# Nanobody variants against a YlxP-like protein

The target was the YlxP-like protein from Halanaerobium.

Target sequence: MIIASCKLKLYLPGLSSLKDKRHIIKSLLQKSKNKFNVAAAELESQDYLQTAVIGVVTVGNDYRYLQSIMDKYLDFIDTFHEFSVDDYEVNISR

Starting nanobody, numbered sequentially along the chain: EVQLLESGGGEVQPGGSLRLSCAASGFIFSLNIMSWYRQAPGKQREWVSTISRSGDAYYAESVKGRFTISRDNAKNTLYLQMSSLRAEDTAVYYCARRVSSNDISSEANVSVWGQGTLVTVKP

Predicted structure:
Amino acid sequence: MIIASCKLKLYLPGLSSLKDKRHIIKSLLQKSKNKFNVAAAELESQDYLQTAVIGVVTVGNDYRYLQSIMDKYLDFIDTFHEFSVDDYEVNISR
Amino acid sequence: EVQLLESGGGEVQPGGSLRLSCAASGFIFSLNIMSWYRQAPGKQREWVSTISRSGDAYYAESVKGRFTISRDNAKNTLYLQMSSLRAEDTAVYYCARRVSSNDISSEANVSVWGQGTLVTVKP
Repeated sequence: MIIASCKLKLYLPGLSSLKDKRHIIKSLLQKSKNKFNVAAAELESQDYLQTAVIGVVTVGNDYRYLQSIMDKYLDFIDTFHEFSVDDYEVNISR
Repeated sequence: EVQLLESGGGEVQPGGSLRLSCAASGFIFSLNIMSWYRQAPGKQREWVSTISRSGDAYYAESVKGRFTISRDNAKNTLYLQMSSLRAEDTAVYYCARRVSSNDISSEANVSVWGQGTLVTVKP
């Protein structure tokens, strides 16, 4: 059993309300789960207007396959214009 | 601990060649976009080259056709092959780990810097 995870720190400029931020984050989490076989959640900074911390995790039996999934997930994240990535960390371990 | 360790710098005559290496540890090298930067004495640090996770290479105009960036994901190593070196290429060269493919030249997307390796092109 191999577990792959990605933790993302996001910057969301120009928002005027936490409601608008939560809408963007909820949409990101749902699209992540729809497009990838992942569990996804907001981890930190729920009450901060311009910062969000997101985590995704998946399981498999092939390290190289999970590495390719994490690569595709990072490409997917780069398609969003509502935020920028301040940092990310990928772990793949048995 | 994320670490980037550059090597391969030295003195070279104009028109000469050098190959810089950057050994990476503490992260999954193949999942990171990597860059080279340089800083000449008294000047601001400037972008040289970026290589994507898939190996697509991008270059500053001043080095196109003379420098080649490459990566060996099995060895966790980034390379910069420099040829046709000129006096203006004299600088400390830095290996850099990036967090995004956006703005492939911007230092704002650099998360980790190496300590640098000095390249001197004799006048």

All structures and effects on binding described here were computed, not measured.

## I28F + L31Y

The first variant put aromatic rings at two CDR1 positions. Ile28 had rested against target Val90 and Ile92, and Leu31 against Gln67, Asp71 and Val90, with its backbone hydrogen-bonded to Tyr88. In silico, the pair looked like a major downgrade. No reliable binding mode emerged, perhaps because one or both rings were too bulky. The starting design remained the template for further mutations.

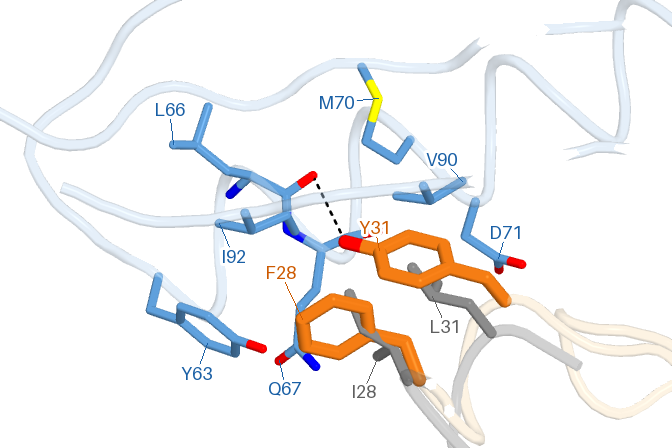
I28F + L31Y, with old side chains in gray, new ones in orange and target residues, including Gln67, Asp71, Val90 and Ile92, in blue. Only one of the repeated predictions is pictured each time, with dashes for its possible hydrogen bonds; the text counts only contacts that most of the models share.

## I104S + A108G

These mutations trimmed Ile104 and Ala108, CDR3 residues with no persistent contact with the target. Binding was expected to be on par with that of the template, which was kept. Neither new residue engaged the target. Binder Ser101 lost its hydrogen bond to target Asp78, suggesting that this bond contributed little.

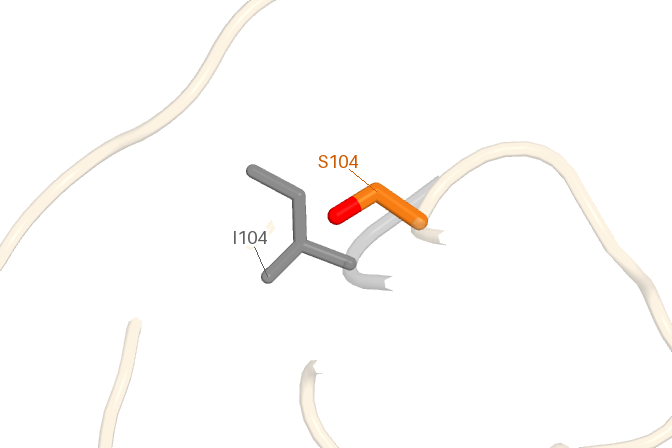
I104S, with no target residue near enough to draw.

## S30Y

Ser30 in CDR1, which hydrogen-bonded to target Gln67, became tyrosine. The mutation hurt predicted binding badly and was dropped. The nanobody could no longer be placed with confidence. Tyrosine keeps a hydroxyl but carries it much farther out, probably too far for a site that suited serine.

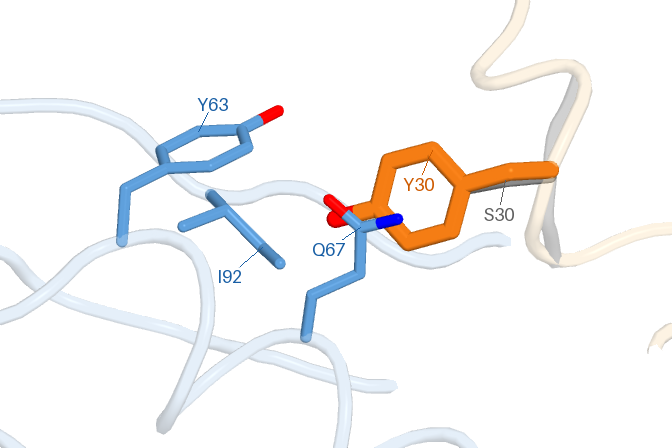
S30Y laid onto the template's pose, beside target Tyr63, Gln67 and Ile92.

## R98V

Arg98 in CDR3 only grazed target Tyr88. Replacing it with valine left the modelled binder neither more nor less potent, and the template was unchanged. Valine made the same marginal contact, so the arginine's charge seemed dispensable.

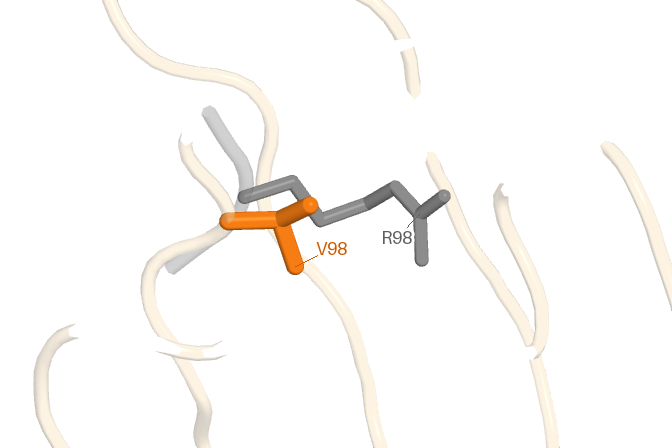
R98V, with no target residue within drawing range.

## N102K

Asn102 in CDR3, which just brushed target Asp78, became lysine. Predicted affinity improved, and this variant became the template. Lys102 packed against Asp78 and hydrogen-bonded to the backbone of target Phe80 and Phe83. Elsewhere, binder Leu31 reached target Met70, while binder Arg97 and Ser100 gained hydrogen bonds to the target's Tyr88 backbone and Asp78, respectively. A long, positive side chain plausibly suited this acidic spot, though the gain may have been spread across these contacts.

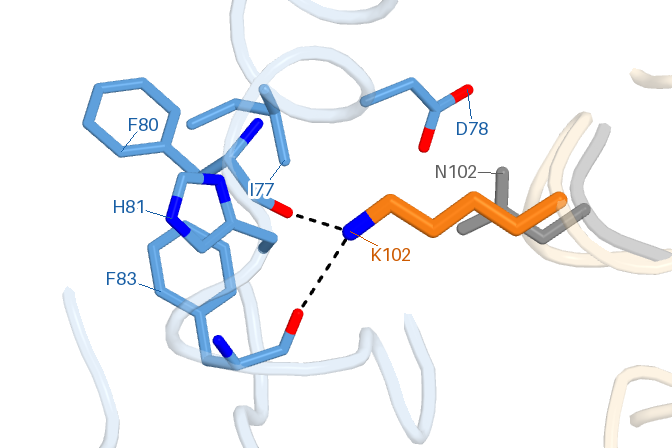
N102K beside target Asp78, Phe80, His81 and Phe83.

## K102Q + S111R

Lys102, with its contacts to target Asp78, Phe80 and Phe83, became glutamine, while Ser111, a CDR3 residue that scarcely reached target Asp87, became arginine. The variant was expected to surpass the template, and both mutations were carried forward.

Gln102 had no lasting contact, binder Val99 left target Val85 and Tyr88, and binder Ser100 lost its bond to Asp78. Arg111, however, formed a salt bridge with target Asp86, hydrogen-bonded to its backbone and lay against Asp87. Engaging this acidic strand probably outweighed the losses, although the pair alone could not separate the two effects.

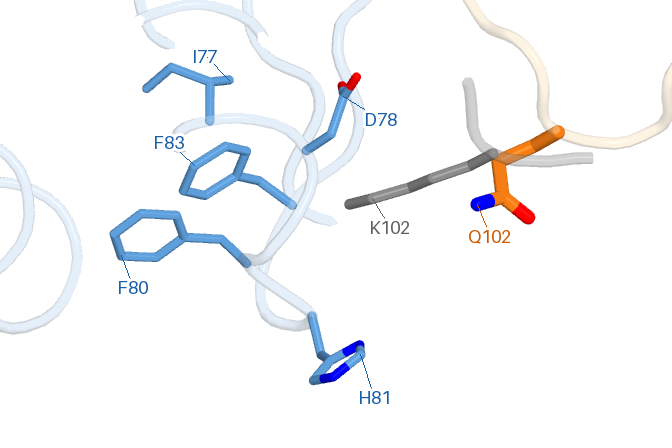
K102Q beside target Asp78, Phe80 and Phe83.

## R97H

Arg97 in CDR3 formed a salt bridge with target Asp87 and a hydrogen bond to the Tyr88 backbone. Checked computationally, histidine here looked like a severe downgrade and was not kept. There was no dependable complex to inspect, but histidine, shorter and mostly neutral, would be unlikely to sustain the salt bridge.

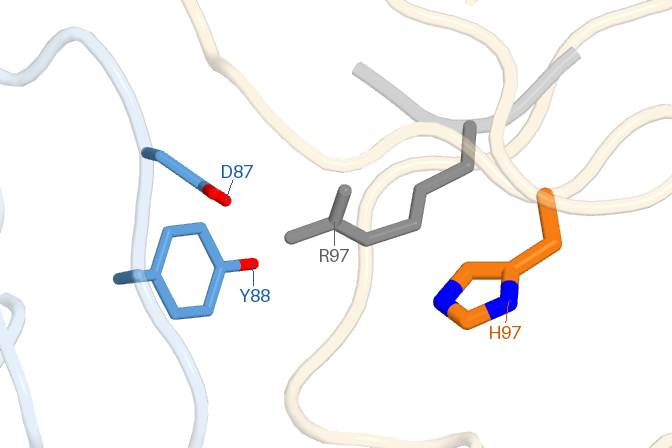
R97H beside target Asp87 and Tyr88.

## R98W + V99S

In CDR3, Arg98 skimmed target Tyr88, and Val99 lay against Asp86 and Asp87. With tryptophan and serine in their places, binding was expected to be far weaker, so the template stood. The binding mode became uncertain. Either added bulk at 98 or lost nonpolar packing at 99 could have been responsible.

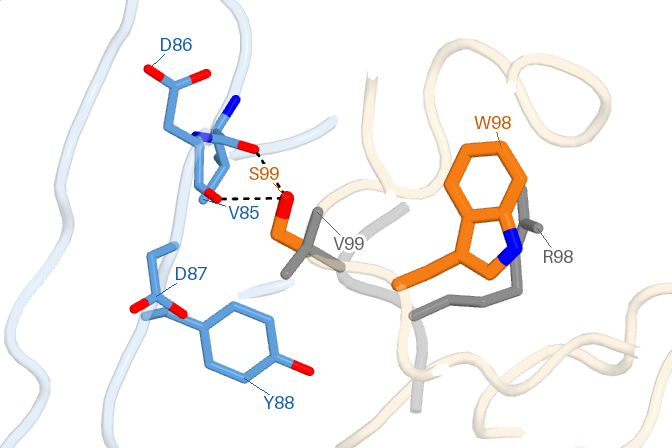
R98W + V99S beside target Val85, Asp86, Asp87 and Tyr88.

## S30M + R53L

Two polar binder residues became hydrophobic. Ser30 had bonded to target Gln67, while Arg53 in CDR2 had formed salt bridges with Asp71 and Asp75 and leaned on Leu74, all on a target helix. The pair greatly harmed computed binding and was discarded. No convincing pose remained, plausibly because neither replacement could reproduce those polar interactions.

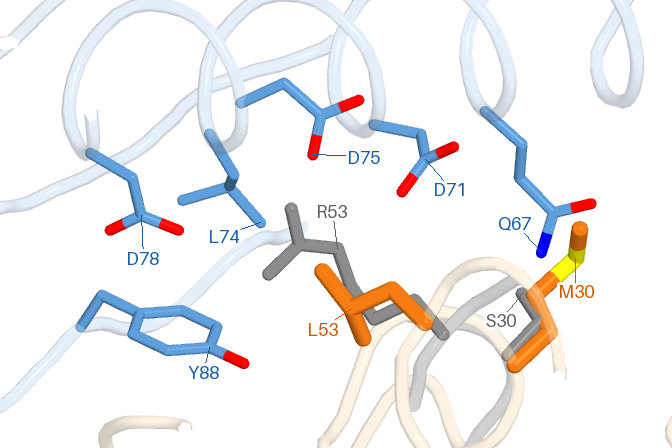
S30M + R53L laid onto the template's pose, near target Gln67, Asp71, Leu74 and Asp75.

## R53Y

Here Arg53, the partner of target Asp71, Leu74 and Asp75, was changed alone. Tyrosine rendered the binder far less potent in the prediction, and arginine stayed. The interface was unresolved, suggesting that a ring and a hydroxyl could not replace a positive charge beside these carboxylates.

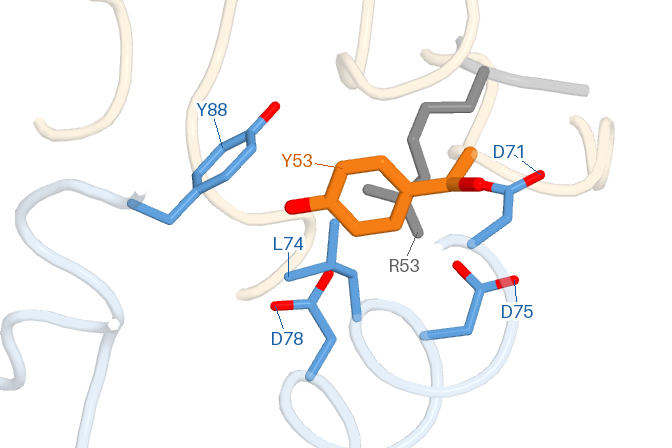
R53Y beside target Asp71, Leu74 and Asp75.

## R111N

Binder Arg111, which held both the side chain and backbone of target Asp86 and touched Asp87, became asparagine. Predicted affinity declined steeply, and the template was retained. Asn111 hydrogen-bonded to Asp87 but let go of Asp86, and binder Arg97 lost its bond to the target's Tyr88 backbone. This supported the idea that Arg111 had driven the earlier gain, probably through reach and charge.

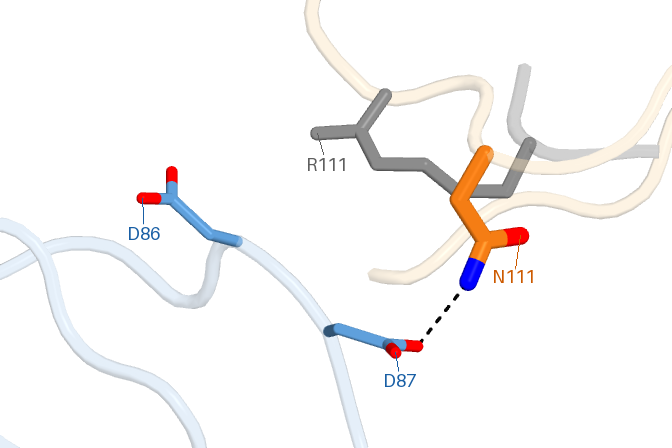
R111N beside target Asp86 and Asp87.

## I28Y + R111H

Binder Ile28 sat on target Val90, Asn91 and Ile92, while Arg111 engaged Asp86 and Asp87. Given tyrosine and histidine there, the variant was expected to fall far short of the template and was set aside. Tyr28 kept Val90 and Ile92 and added packing and a hydrogen bond with target Tyr63, and binder Val99 regained Val85 and Tyr88. His111 touched only Asp87. Losing Asp86 may have outweighed the additions, though tyrosine's own effect was not isolated.

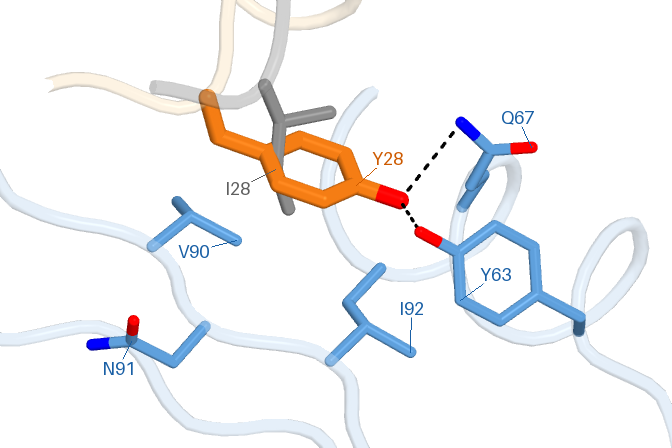
I28Y beside target Tyr63, Val90, Asn91 and Ile92.

## I28T

Binder Ile28, lying across target Val90, Asn91 and Ile92, became the smaller, polar threonine. In silico this looked like a downgrade, and isoleucine was kept. Thr28 hydrogen-bonded to the Val90 backbone but gave up the packing, apparently a poor trade on this largely hydrophobic patch.

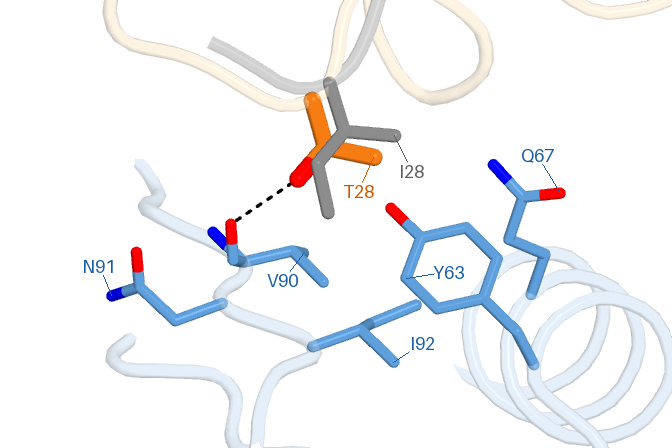
I28T beside target Val90, Asn91 and Ile92.

## R97I + R111G

This variant removed the CDR3 arginines that paired with target Asp87 and Asp86. Expected binding was much weaker than the template's, so both were retained. The nanobody had no well-defined placement, consistent with the acidic strand needing positive partners.

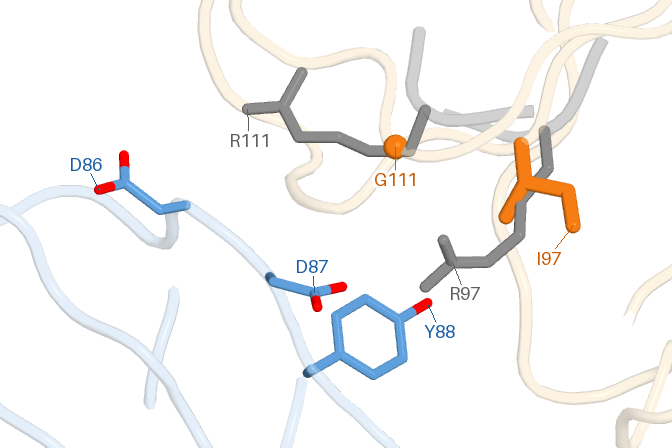
R97I + R111G beside target Asp86, Asp87 and Tyr88.

## R53H

Histidine replaced binder Arg53, which bridged target Asp71 and Asp75 alongside Leu74. It severely hurt modelled binding and was not adopted. No trustworthy pose was found. Like leucine and tyrosine, histidine presumably lacked the combination of length and charge needed to span the aspartates.

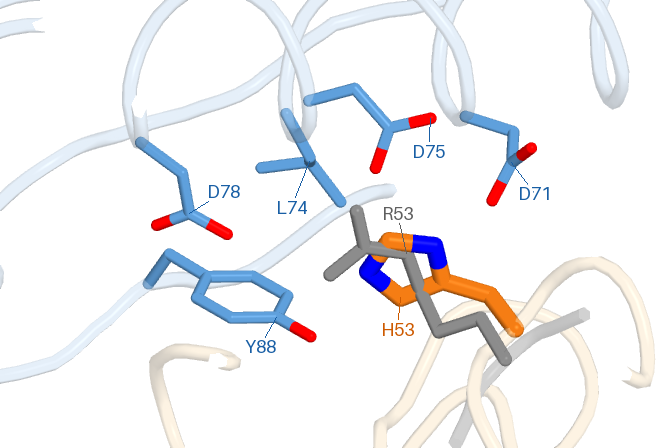
R53H beside target Asp71, Leu74 and Asp75.

## R98V

Binder Arg98, still in only glancing contact with target Tyr88, was changed to valine in the template carrying Gln102 and Arg111. The mutation was predicted to make the binder more potent, and the variant became the template.

Val98 itself made no sustained contact. Its neighbour Val99 left target Asp86 and regained Val85 and Tyr88, while binder Arg97 lost its bond to the Tyr88 backbone. These shifts did not clearly explain the gain. Since the same mutation had been neutral in the starting design, an indirect effect that depended on the rest of CDR3 seemed likely.

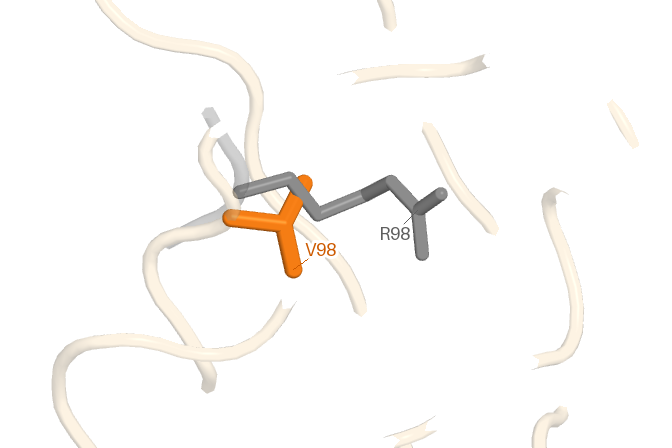
R98V, with no target residue close enough to show.

## V99Y

Binder Val99, now nestled against target Val85, Asp87 and Tyr88, became tyrosine. Computed affinity fell sharply, and valine stayed. The complex was too uncertain to read, but a large ring may not have fitted so close to the strand.

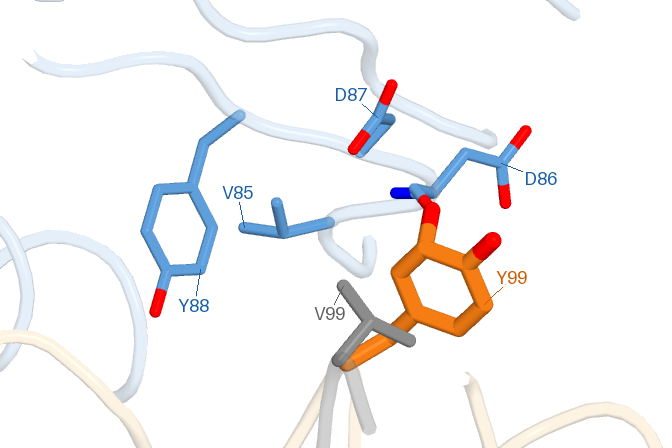
V99Y beside target Val85, Asp87 and Tyr88.

## L31S + V99R

Binder Leu31 contacted target Gln67, Asp71 and Val90, with a backbone hydrogen bond to Tyr88, and Val99 covered Val85, Asp87 and Tyr88. With serine and arginine substituted, the variant was expected to trail the template by a wide margin and was dropped. It settled into no credible binding mode. Lost packing at 31 or crowding at 99 could each account for that, despite the extra positive charge near the aspartates.

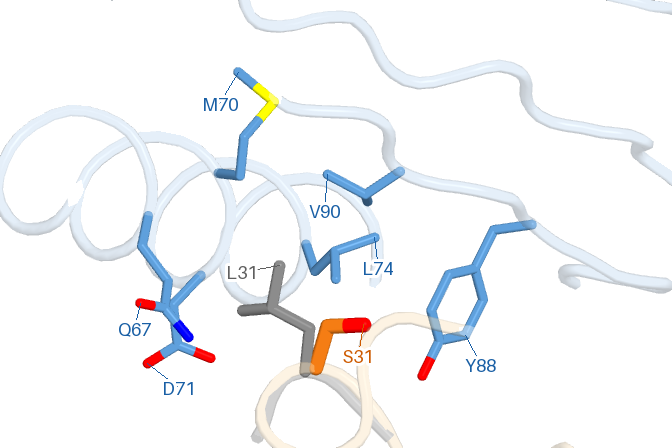
L31S laid onto the template's pose, near target Gln67, Asp71, Tyr88 and Val90.

## V99S + R111K

Binder Val99, against target Val85, Asp87 and Tyr88, became serine, and Arg111, against Asp86 and Asp87, became lysine. Computationally, the pair looked like a downgrade, leaving the template in place. Lys111 reproduced the arginine's contacts. Ser99 kept Asp87 and hydrogen-bonded to the Asp86 backbone but lost Val85 and Tyr88. That lost packing was a plausible cause, though a cost from lysine could not be excluded.

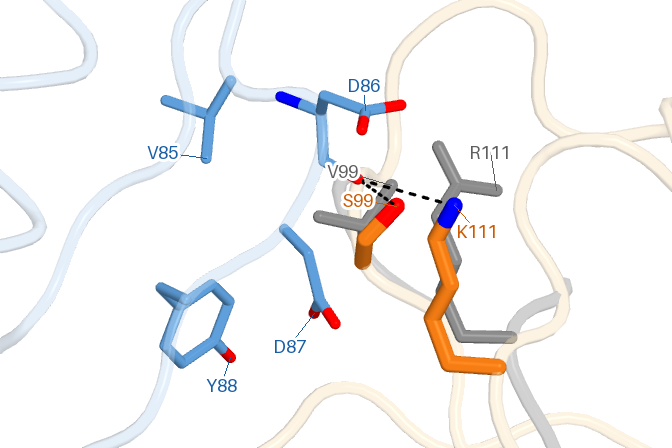
V99S + R111K beside target Val85, Asp86, Asp87 and Tyr88.

## R98V + N102Q + S111R

The best design differed from the start by these three mutations. Its predicted binding was far better, and its interface was modelled with confidence.

Final sequence: EVQLLESGGGEVQPGGSLRLSCAASGFIFSLNIMSWYRQAPGKQREWVSTISRSGDAYYAESVKGRFTISRDNAKNTLYLQMSSLRAEDTAVYYCARVVSSQDISSEANVRVWGQGTLVTVKP

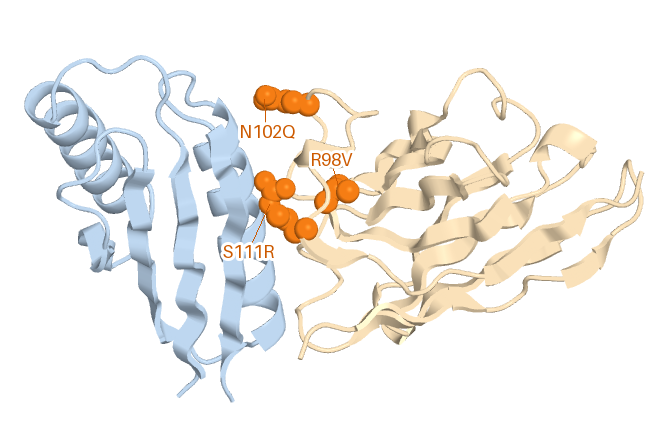
The final complex, with the target in pale blue, the binder in pale orange and side chains that differ from the start as orange spheres.

## What the target wanted from a binder

The predictions favored long, positive side chains placed against the target's aspartates: binder Arg53 at Asp71 and Asp75 on the helix, and Arg97 and Arg111 at Asp87 and Asp86 on the strand. Every variant that replaced one of these with an uncharged residue or histidine fared far worse. Lysine preserved the contacts at 111 but was never tried alone.

Around those charges, the predictions favored aliphatic packing: binder Ile28 on target Val90, Asn91 and Ile92, Leu31 between helix and strand, and Val99 on Val85, Asp87 and Tyr88. The binder's small, polar Ser30 hydrogen-bonded to Gln67, while Asn32, never varied, rested on Tyr88. Binder positions 98, 102, 104 and 108 contributed no steady contacts in the final design and tolerated some change, with valine at 98 helping only in the later template.

The changes to avoid were removing the salt bridges, adding bulk at 30 or 99, and trading nonpolar packing for a hydrogen bond. Aromatic rings at 28 and 31 also looked unpromising, though they were only tried alongside other mutations.